The target is a DUF952 domain-containing protein from Spizellomyces.

Target sequence: MSFKSSPPTTLYKILTVSEHEELQLKNLAFEPYWRGTSLDHTDGFIHLSNAKQAPIVADRFYQDQPEIVLLKIPYTLLQDSVKFELPCPPGASPEERLKLKEAESKEVENGESELFPHLYGELDLSAESLEWEIVNRTETGFKESMSRLKW

Starting binder: MIEEKIKTISKLADYVMDKVKKRKDLSRKKKILILKKLLRIVSRLFSRLLERAKGDDKKEAEILAEYLKLRKKIVKFLNEVILSGDENEEEER

Modelled complex:
Amino acid sequence: MSFKSSPPTTLYKILTVSEHEELQLKNLAFEPYWRGTSLDHTDGFIHLSNAKQAPIVADRFYQDQPEIVLLKIPYTLLQDSVKFELPCPPGASPEERLKLKEAESKEVENGESELFPHLYGELDLSAESLEWEIVNRTETGFKESMSRLKW
Amino acid sequence: MIEEKIKTISKLADYVMDKVKKRKDLSRKKKILILKKLLRIVSRLFSRLLERAKGDDKKEAEILAEYLKLRKKIVKFLNEVILSGDENEEEER
């Protein structure tokens, strides 16, 4: 946590409707500990977004979806397991990873907009404080539907 | 791939049914609710697979066949749960 502004109160996970429905099946099997989507599993952490990043991510990667599901996660549930990091290219060498860690420190000084929350570990989907929202794409994308996300 | 998705859905559905069967702390009413929800979610997931295969008649037929097979299994188990306890007759309540 390296914010010059106030820390976020909420972090967000974007899911397709199909991904949400598969996750509901997992919950029905009494296994509430979730390790993320296929991409998250490949990368080794659950990709999350803050309130400013989430509409950008939705527009960039989910434009082919007429609706998405937004999981809203109180930051206090995650703060011990979340790291704010720059995106790391696949196959990055140890030297390249070290340089990214140095750049992350500079990004804090530059307003933190390039740091993405990564959850290392599982999310307990049975937690009562989790909120779920269906978000519809409008003619201009998801930004209007996601304009009131809580920091 | 669509085929991987079908396998994932079927495996999860089987796992749900196995857990419902083995959980002795679940009431009959609760088991019925879980199995009805399972059926709805499986139906929605397969409907989305059919949309992805739109225009490929062979793939659509394969998806539908797998759906009907899984649906029959879930409905059979649901009916077994309904019939296992008839003291509270849930016909309209």

Every structure here is computed, and every change in binding is a prediction rather than a measurement.

Our first template, the design to beat, is the starting binder. Swapped into it, L12->N/V16->K/R23->M is predicted to impair binding severely. In the template's first helix, L12 rests on the target's L25 and V16 on its L28 and A29, while R23, in the following loop, lies against the target's F30. The candidate has no reliable docked position. Putting polar groups against that greasy surface is a likely cause, though we can't separate the three swaps.

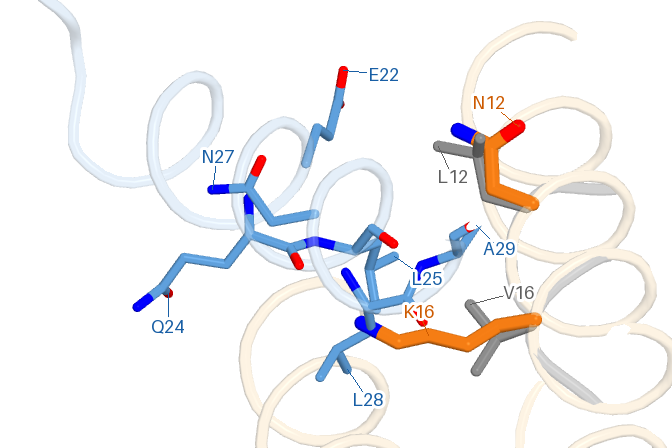
V16->K and L12->N, laid onto the template's pose near target L25, L28 and A29, with old side chains gray, new ones orange and target residues blue. Only one of the repeated predictions is pictured each time, with dashes for its possible hydrogen bonds; only those that persist from model to model count as bonds in the text.

When you put K5->L/Y15->N/K19->W into the binder, predicted affinity falls steeply. All three sit in the first helix. K5 forms a salt bridge with the target's E22, Y15 touches its A29 and hydrogen-bonds to its E31, and K19 lies across its A29 and F30. The candidate finds no convincing fit, perhaps because it gives up a charge pair and an aromatic ring while adding bulk at 19.

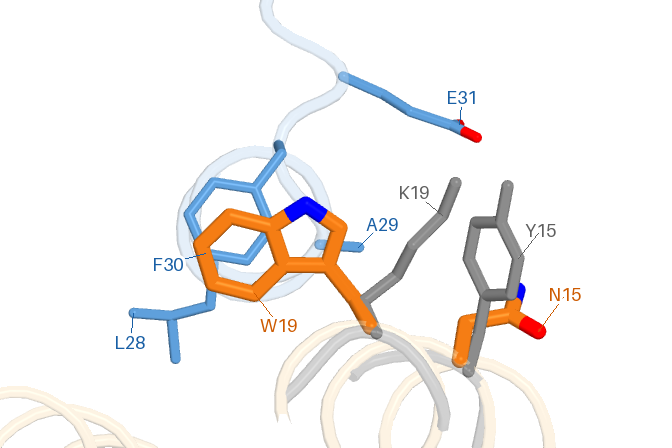
K19->W and Y15->N, laid onto the template's pose beside target A29, F30 and E31.

Carrying I9->G/L38->Q/I41->L, the binder is expected to attach far less firmly. I9 has no lasting target contact. In the second helix, L38 grazes the target's L25 and L28, and I41 presses on its E21 and L25. With no trustworthy complex to inspect, we can only suspect that glycine loosens the first helix, or that the other swaps disturb packing around the target's L25.

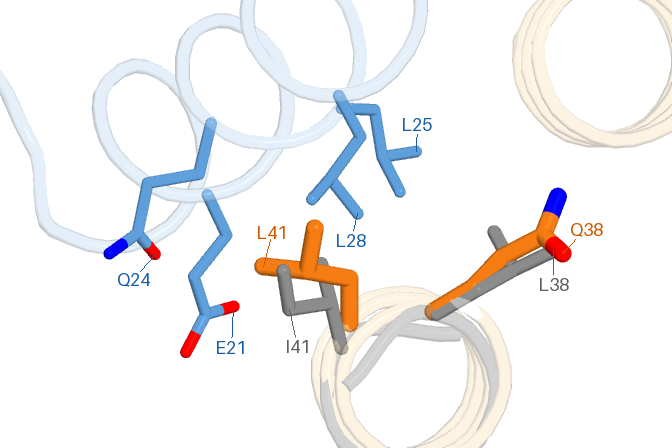
I41->L and L38->Q, laid onto the template's pose near target E21, L25 and L28.

Swapped into the template, K37->Q/I41->N/R48->F sharply weakens modelled binding. Along the second helix, K37 leans on the target's L28, I41 covers its L25, and R48 touches its V17 and pairs with its E21. The candidate's placement is uncertain. Asparagine is a poor partner for leucine, and phenylalanine can't make a salt bridge, so either might contribute.

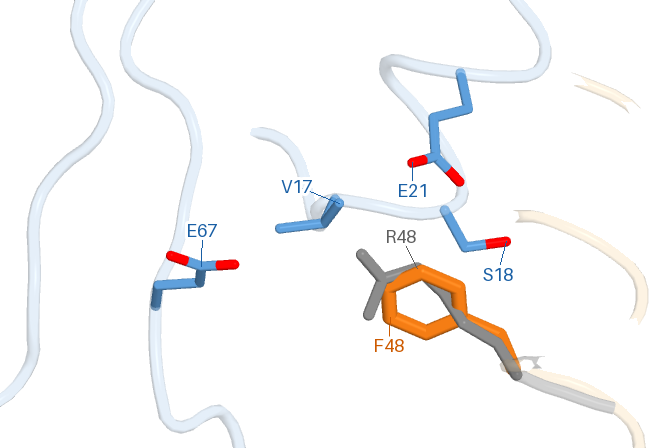
R48->F, laid onto the template's pose near target V17, S18 and E21.

When you put K5->N alone into the binder, predicted affinity falls. Neutral asparagine can't reproduce the lysine's salt bridge to the target's E22, and the docking becomes unreliable. In this template, that charge pair may help hold the start of the first helix in place.

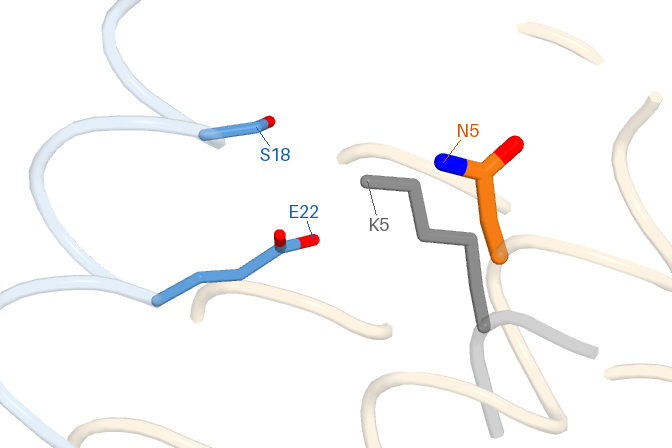
K5->N, with target S18 and E22.

Carrying K19->M/I41->V/R48->V, the binder is predicted to hold on much less firmly, and it settles into no clear pose. Methionine removes the charge beside the target's A29 and F30. Valine at 41 offers less surface to the target's L25, and valine at 48 can't pair with its E21. Two valines may also weaken the second helix.

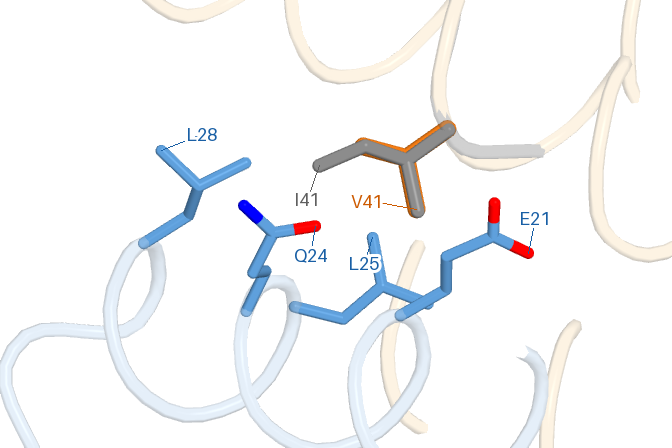
I41->V, laid onto the template's pose near target E21, Q24 and L25.

Swapped into the template, L45->M/R48->K leaves computed binding about the same. In the second helix, L45 touches the target's S18, E21, E22 and L25, and methionine keeps just E21 and L25. Lysine at 48 leaves the target's V17 but preserves the salt bridge to E21. Similar chemistry seems to suffice, but without a gain the template stays.

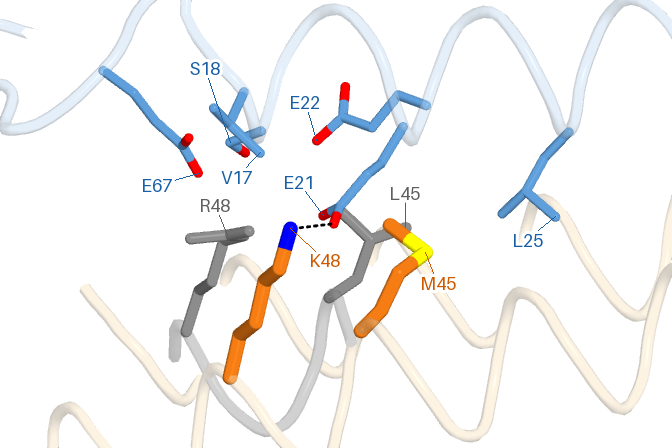
L45->M and R48->K, with target V17, S18, E21, E22 and L25.

When you put Y15->W/K37->I/L38->Y into the binder, expected affinity drops a long way. We have no dependable structure for this candidate. Larger rings replace the tyrosine beside the target's A29 and E31 and the leucine near its L25 and L28, while a branched side chain replaces the lysine on its L28. Crowding is one plausible explanation.

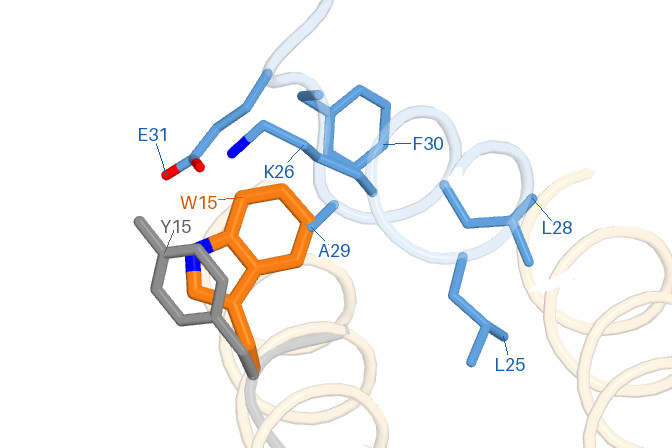
Y15->W, laid onto the template's pose near target A29, F30 and E31.

Carrying Y15->H, the binder is predicted to attach more firmly. Histidine does what tyrosine did, touching the target's A29 and E31 and hydrogen-bonding to E31. The contacts don't explain the gain, though a smaller polar ring may sit more comfortably beside that acid. This candidate becomes the template.

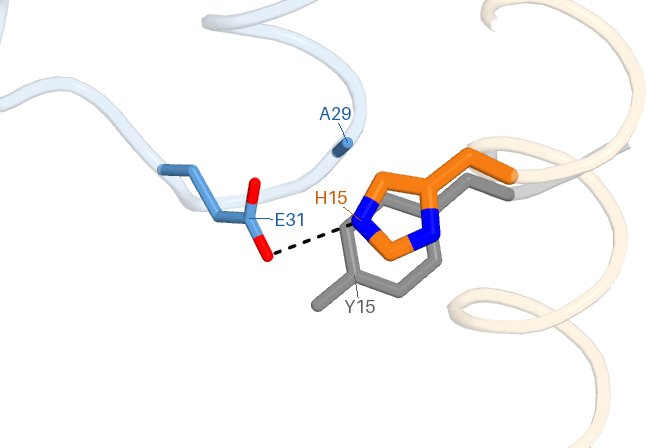
Y15->H, with target A29 and E31.

Swapped into the new template, L38->A/S47->A boosts predicted binding. Position 38 still only brushes the target's L25 and L28, and position 47 has no regular contact before or after. Elsewhere, the binder's V16 and V42 now reach the target's L25, although V16 leaves A29. Alanine favors helices, and less bulk at 38 may let the binder settle closer. We carry both swaps forward without knowing which matters.

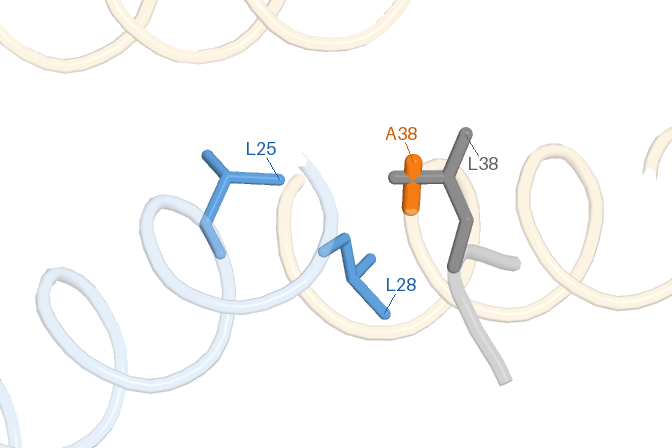
L38->A, with target L25 and L28.

When you put V16->I/K19->I into the binder, modelled affinity plunges. Isoleucine at 16 keeps the target's L25 and L28 and adds A29. In this template K19 has a salt bridge to the target's E31, which isoleucine trades for contact with F30, while the binder's R23 loses that ring. The added nonpolar contact apparently doesn't make up for those losses.

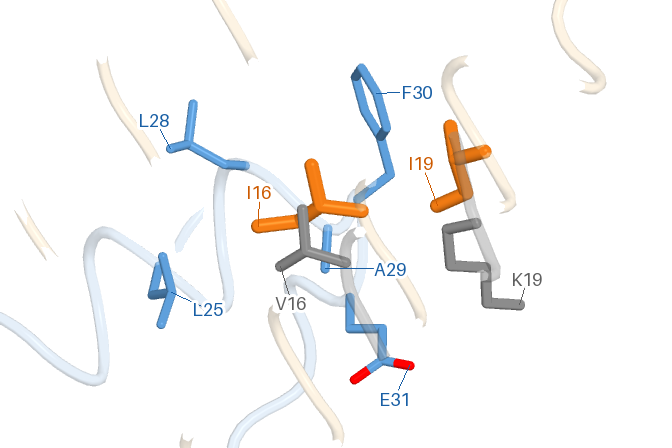
V16->I and K19->I, with target L25, L28, A29, F30 and E31.

Carrying L45->Y/R48->H, the binder is expected to grip far less firmly. L45 lies against the target's S18, E21 and E22, and R48 against its V17, S18 and E21, with a salt bridge to the last. The candidate has no credible docking. Tyrosine may be too bulky here, and histidine is shorter than arginine and mostly uncharged.

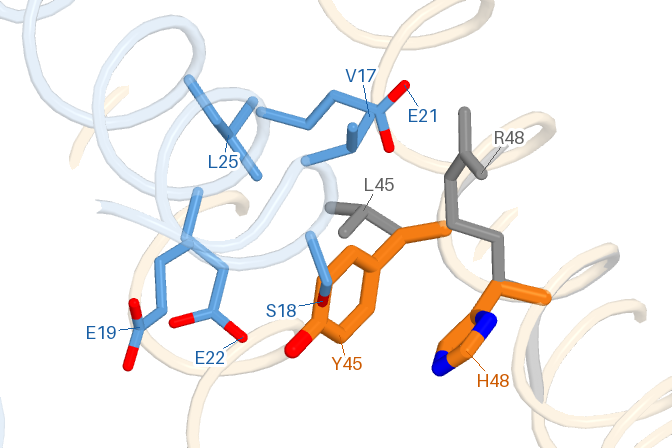
L45->Y and R48->H, laid onto the template's pose near target V17, S18, E21 and E22.

Swapped into the template, K37->Q makes essentially no difference to predicted binding. Glutamine rests on the target's L28 just as lysine did, so the carbon chain seems to matter more than the charge. That suggests the other swaps caused the loss when we met this one earlier. We keep the lysine.

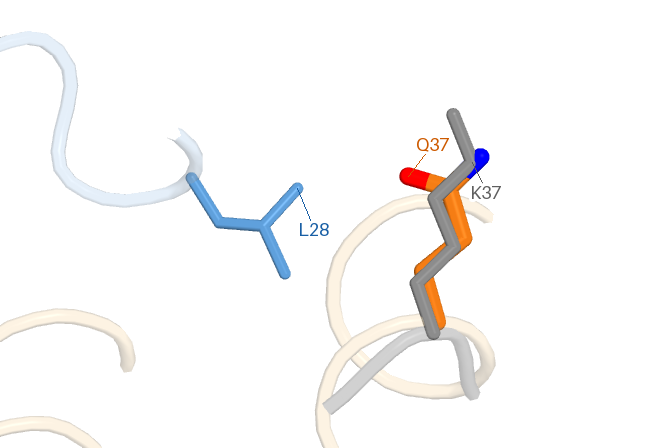
K37->Q, with target L28.

When you put K5->E/K19->V/I34->Y into the binder, computed affinity falls. E5 gives up the salt bridge to the target's E22 and finds no stable partner. V19 touches the target's A29 and F30 but can't pair with E31. In the second helix, Y34 covers the target's L28 and F30 as isoleucine did. Two lost salt bridges could be responsible, though the swaps aren't separated.

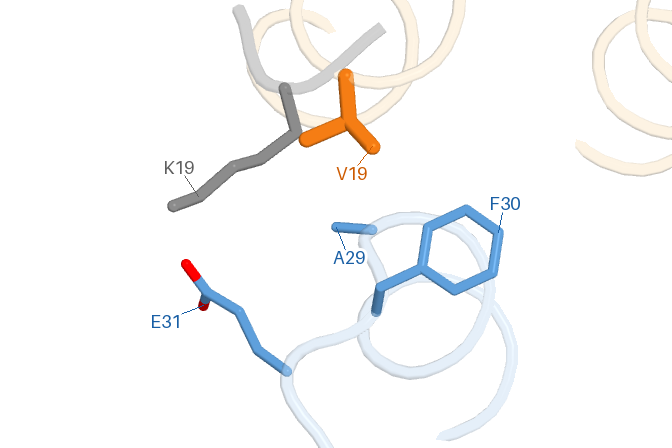
K19->V, with target A29, F30 and E31.

Carrying K5->E/K19->Q/L45->A, the binder is predicted to attach more firmly. The same two salt bridges go, so neither is indispensable. This time E5 hydrogen-bonds to the target's S18, and Q19 stays on its A29. A45 only skims the target's E21, while the binder's T8, I9 and V16 gain contact with the target's E22, L25 and A29, respectively. Trimming 45 may let the first helix move in, but the credit belongs to the set, and all three enter the template.

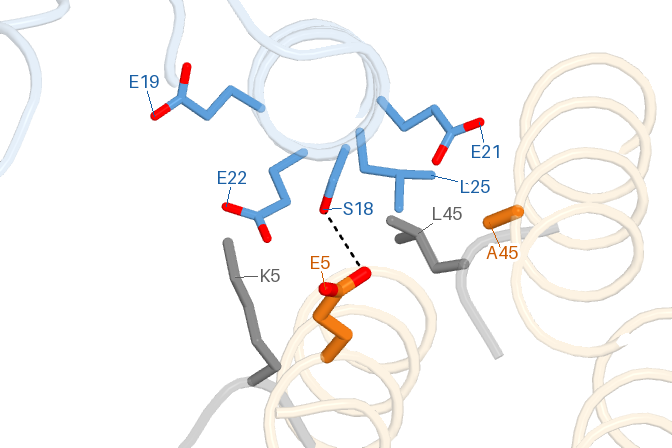
L45->A and K5->E, with target S18, E21, E22 and L25.

Swapped into this template, Q19->L/L26->I/I34->L badly impairs predicted binding. L19 still meets the target's A29, and I26, in the loop, still meets its F30. But L34 keeps only F30 and lets go of the target's L28. The binder's I9 also loses the target's L25, and H15 loses A29. Even among similar greasy side chains, shape seems to matter.

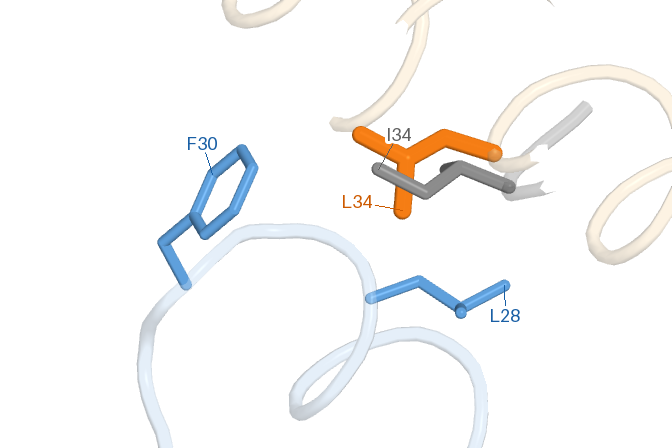
I34->L, with target L28 and F30.

When you put R48->W into the binder, expected affinity holds. Tryptophan gives up the target's S18 and the salt bridge to E21, stays on V17, and reaches P66 and E67. New packing plausibly offsets the lost charge pair. The template keeps arginine.

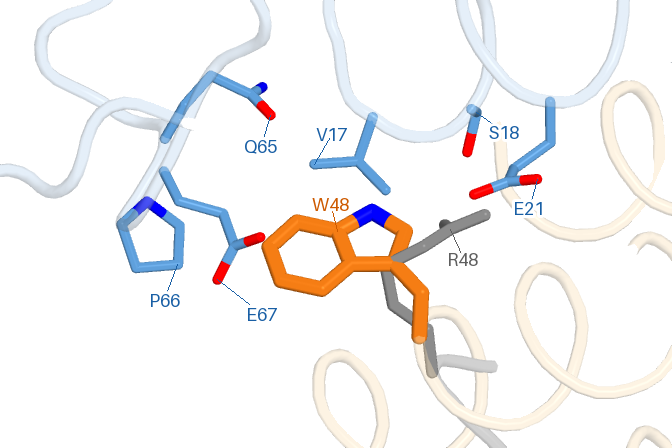
R48->W, with target V17, S18, E21, P66 and E67.

Carrying L12->A/L49->F, the binder is predicted to attach about as firmly. L12 spans the target's E22, L25 and K26, whereas alanine retains only L25. F49 just brushes the target's S18, where leucine had no steady partner. The binder's I9 gains contact with the target's E21, and R48 a hydrogen bond to its S18, which may compensate. The template is unchanged.

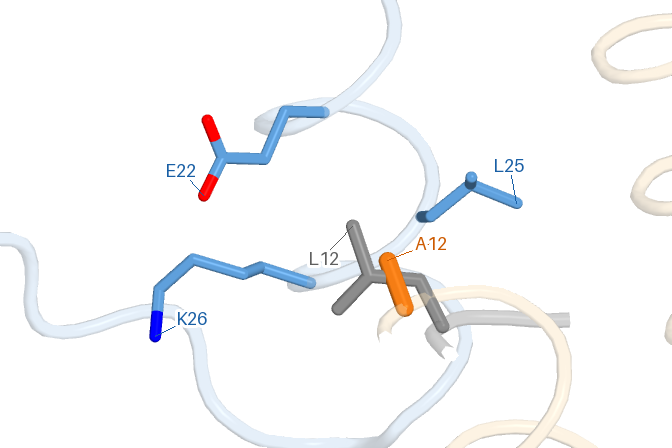
L12->A, with target E22, L25 and K26.

So the best design carries K5->E/Y15->H/K19->Q/L38->A/L45->A/S47->A. It has a confidently modelled interface and is predicted to bind far better than the starting binder.

Final binder: MIEEEIKTISKLADHVMDQVKKRKDLSRKKKILILKKALRIVSRAFARLLERAKGDDKKEAEILAEYLKLRKKIVKFLNEVILSGDENEEEER

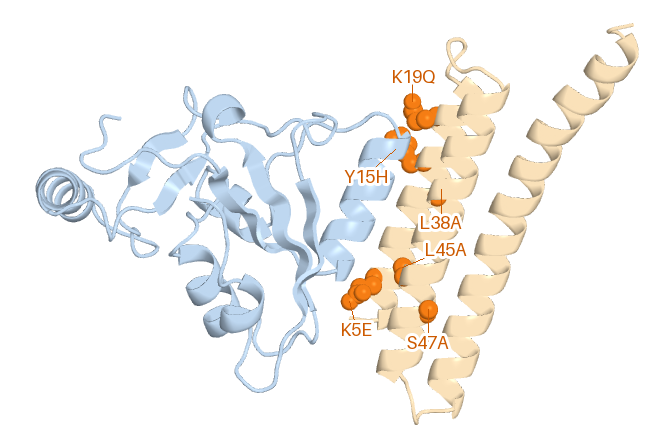
The final complex, with the target pale blue, the binder pale orange and the side chains that differ from the start as orange spheres.

What does this target want? The predictions favor two helices enclosing its L25, L28 and A29 with moderately sized nonpolar side chains: the binder's I9, L12, V16, I34 and I41. The binder's L26 and R23 help I34 cover the target's F30, and lysine or glutamine at 37 can rest on its L28.

Around that patch, they favor histidine at binder position 15 for the target's E31, the best single swap we saw, and a polar side chain at 19. Glutamate at 5 serves the target's S18 when accompanied by Q19 and A45. Position 48 takes arginine or lysine for the target's E21, or tryptophan with other contacts. Alanine is favored at 38, 45 and 47, although each arrived in company.

The predictions discourage asparagine at binder position 5 and, less certainly because the swaps came in groups, polar residues at 12, 16 and 41, nonpolar ones at 19, and large rings at 38 and 45.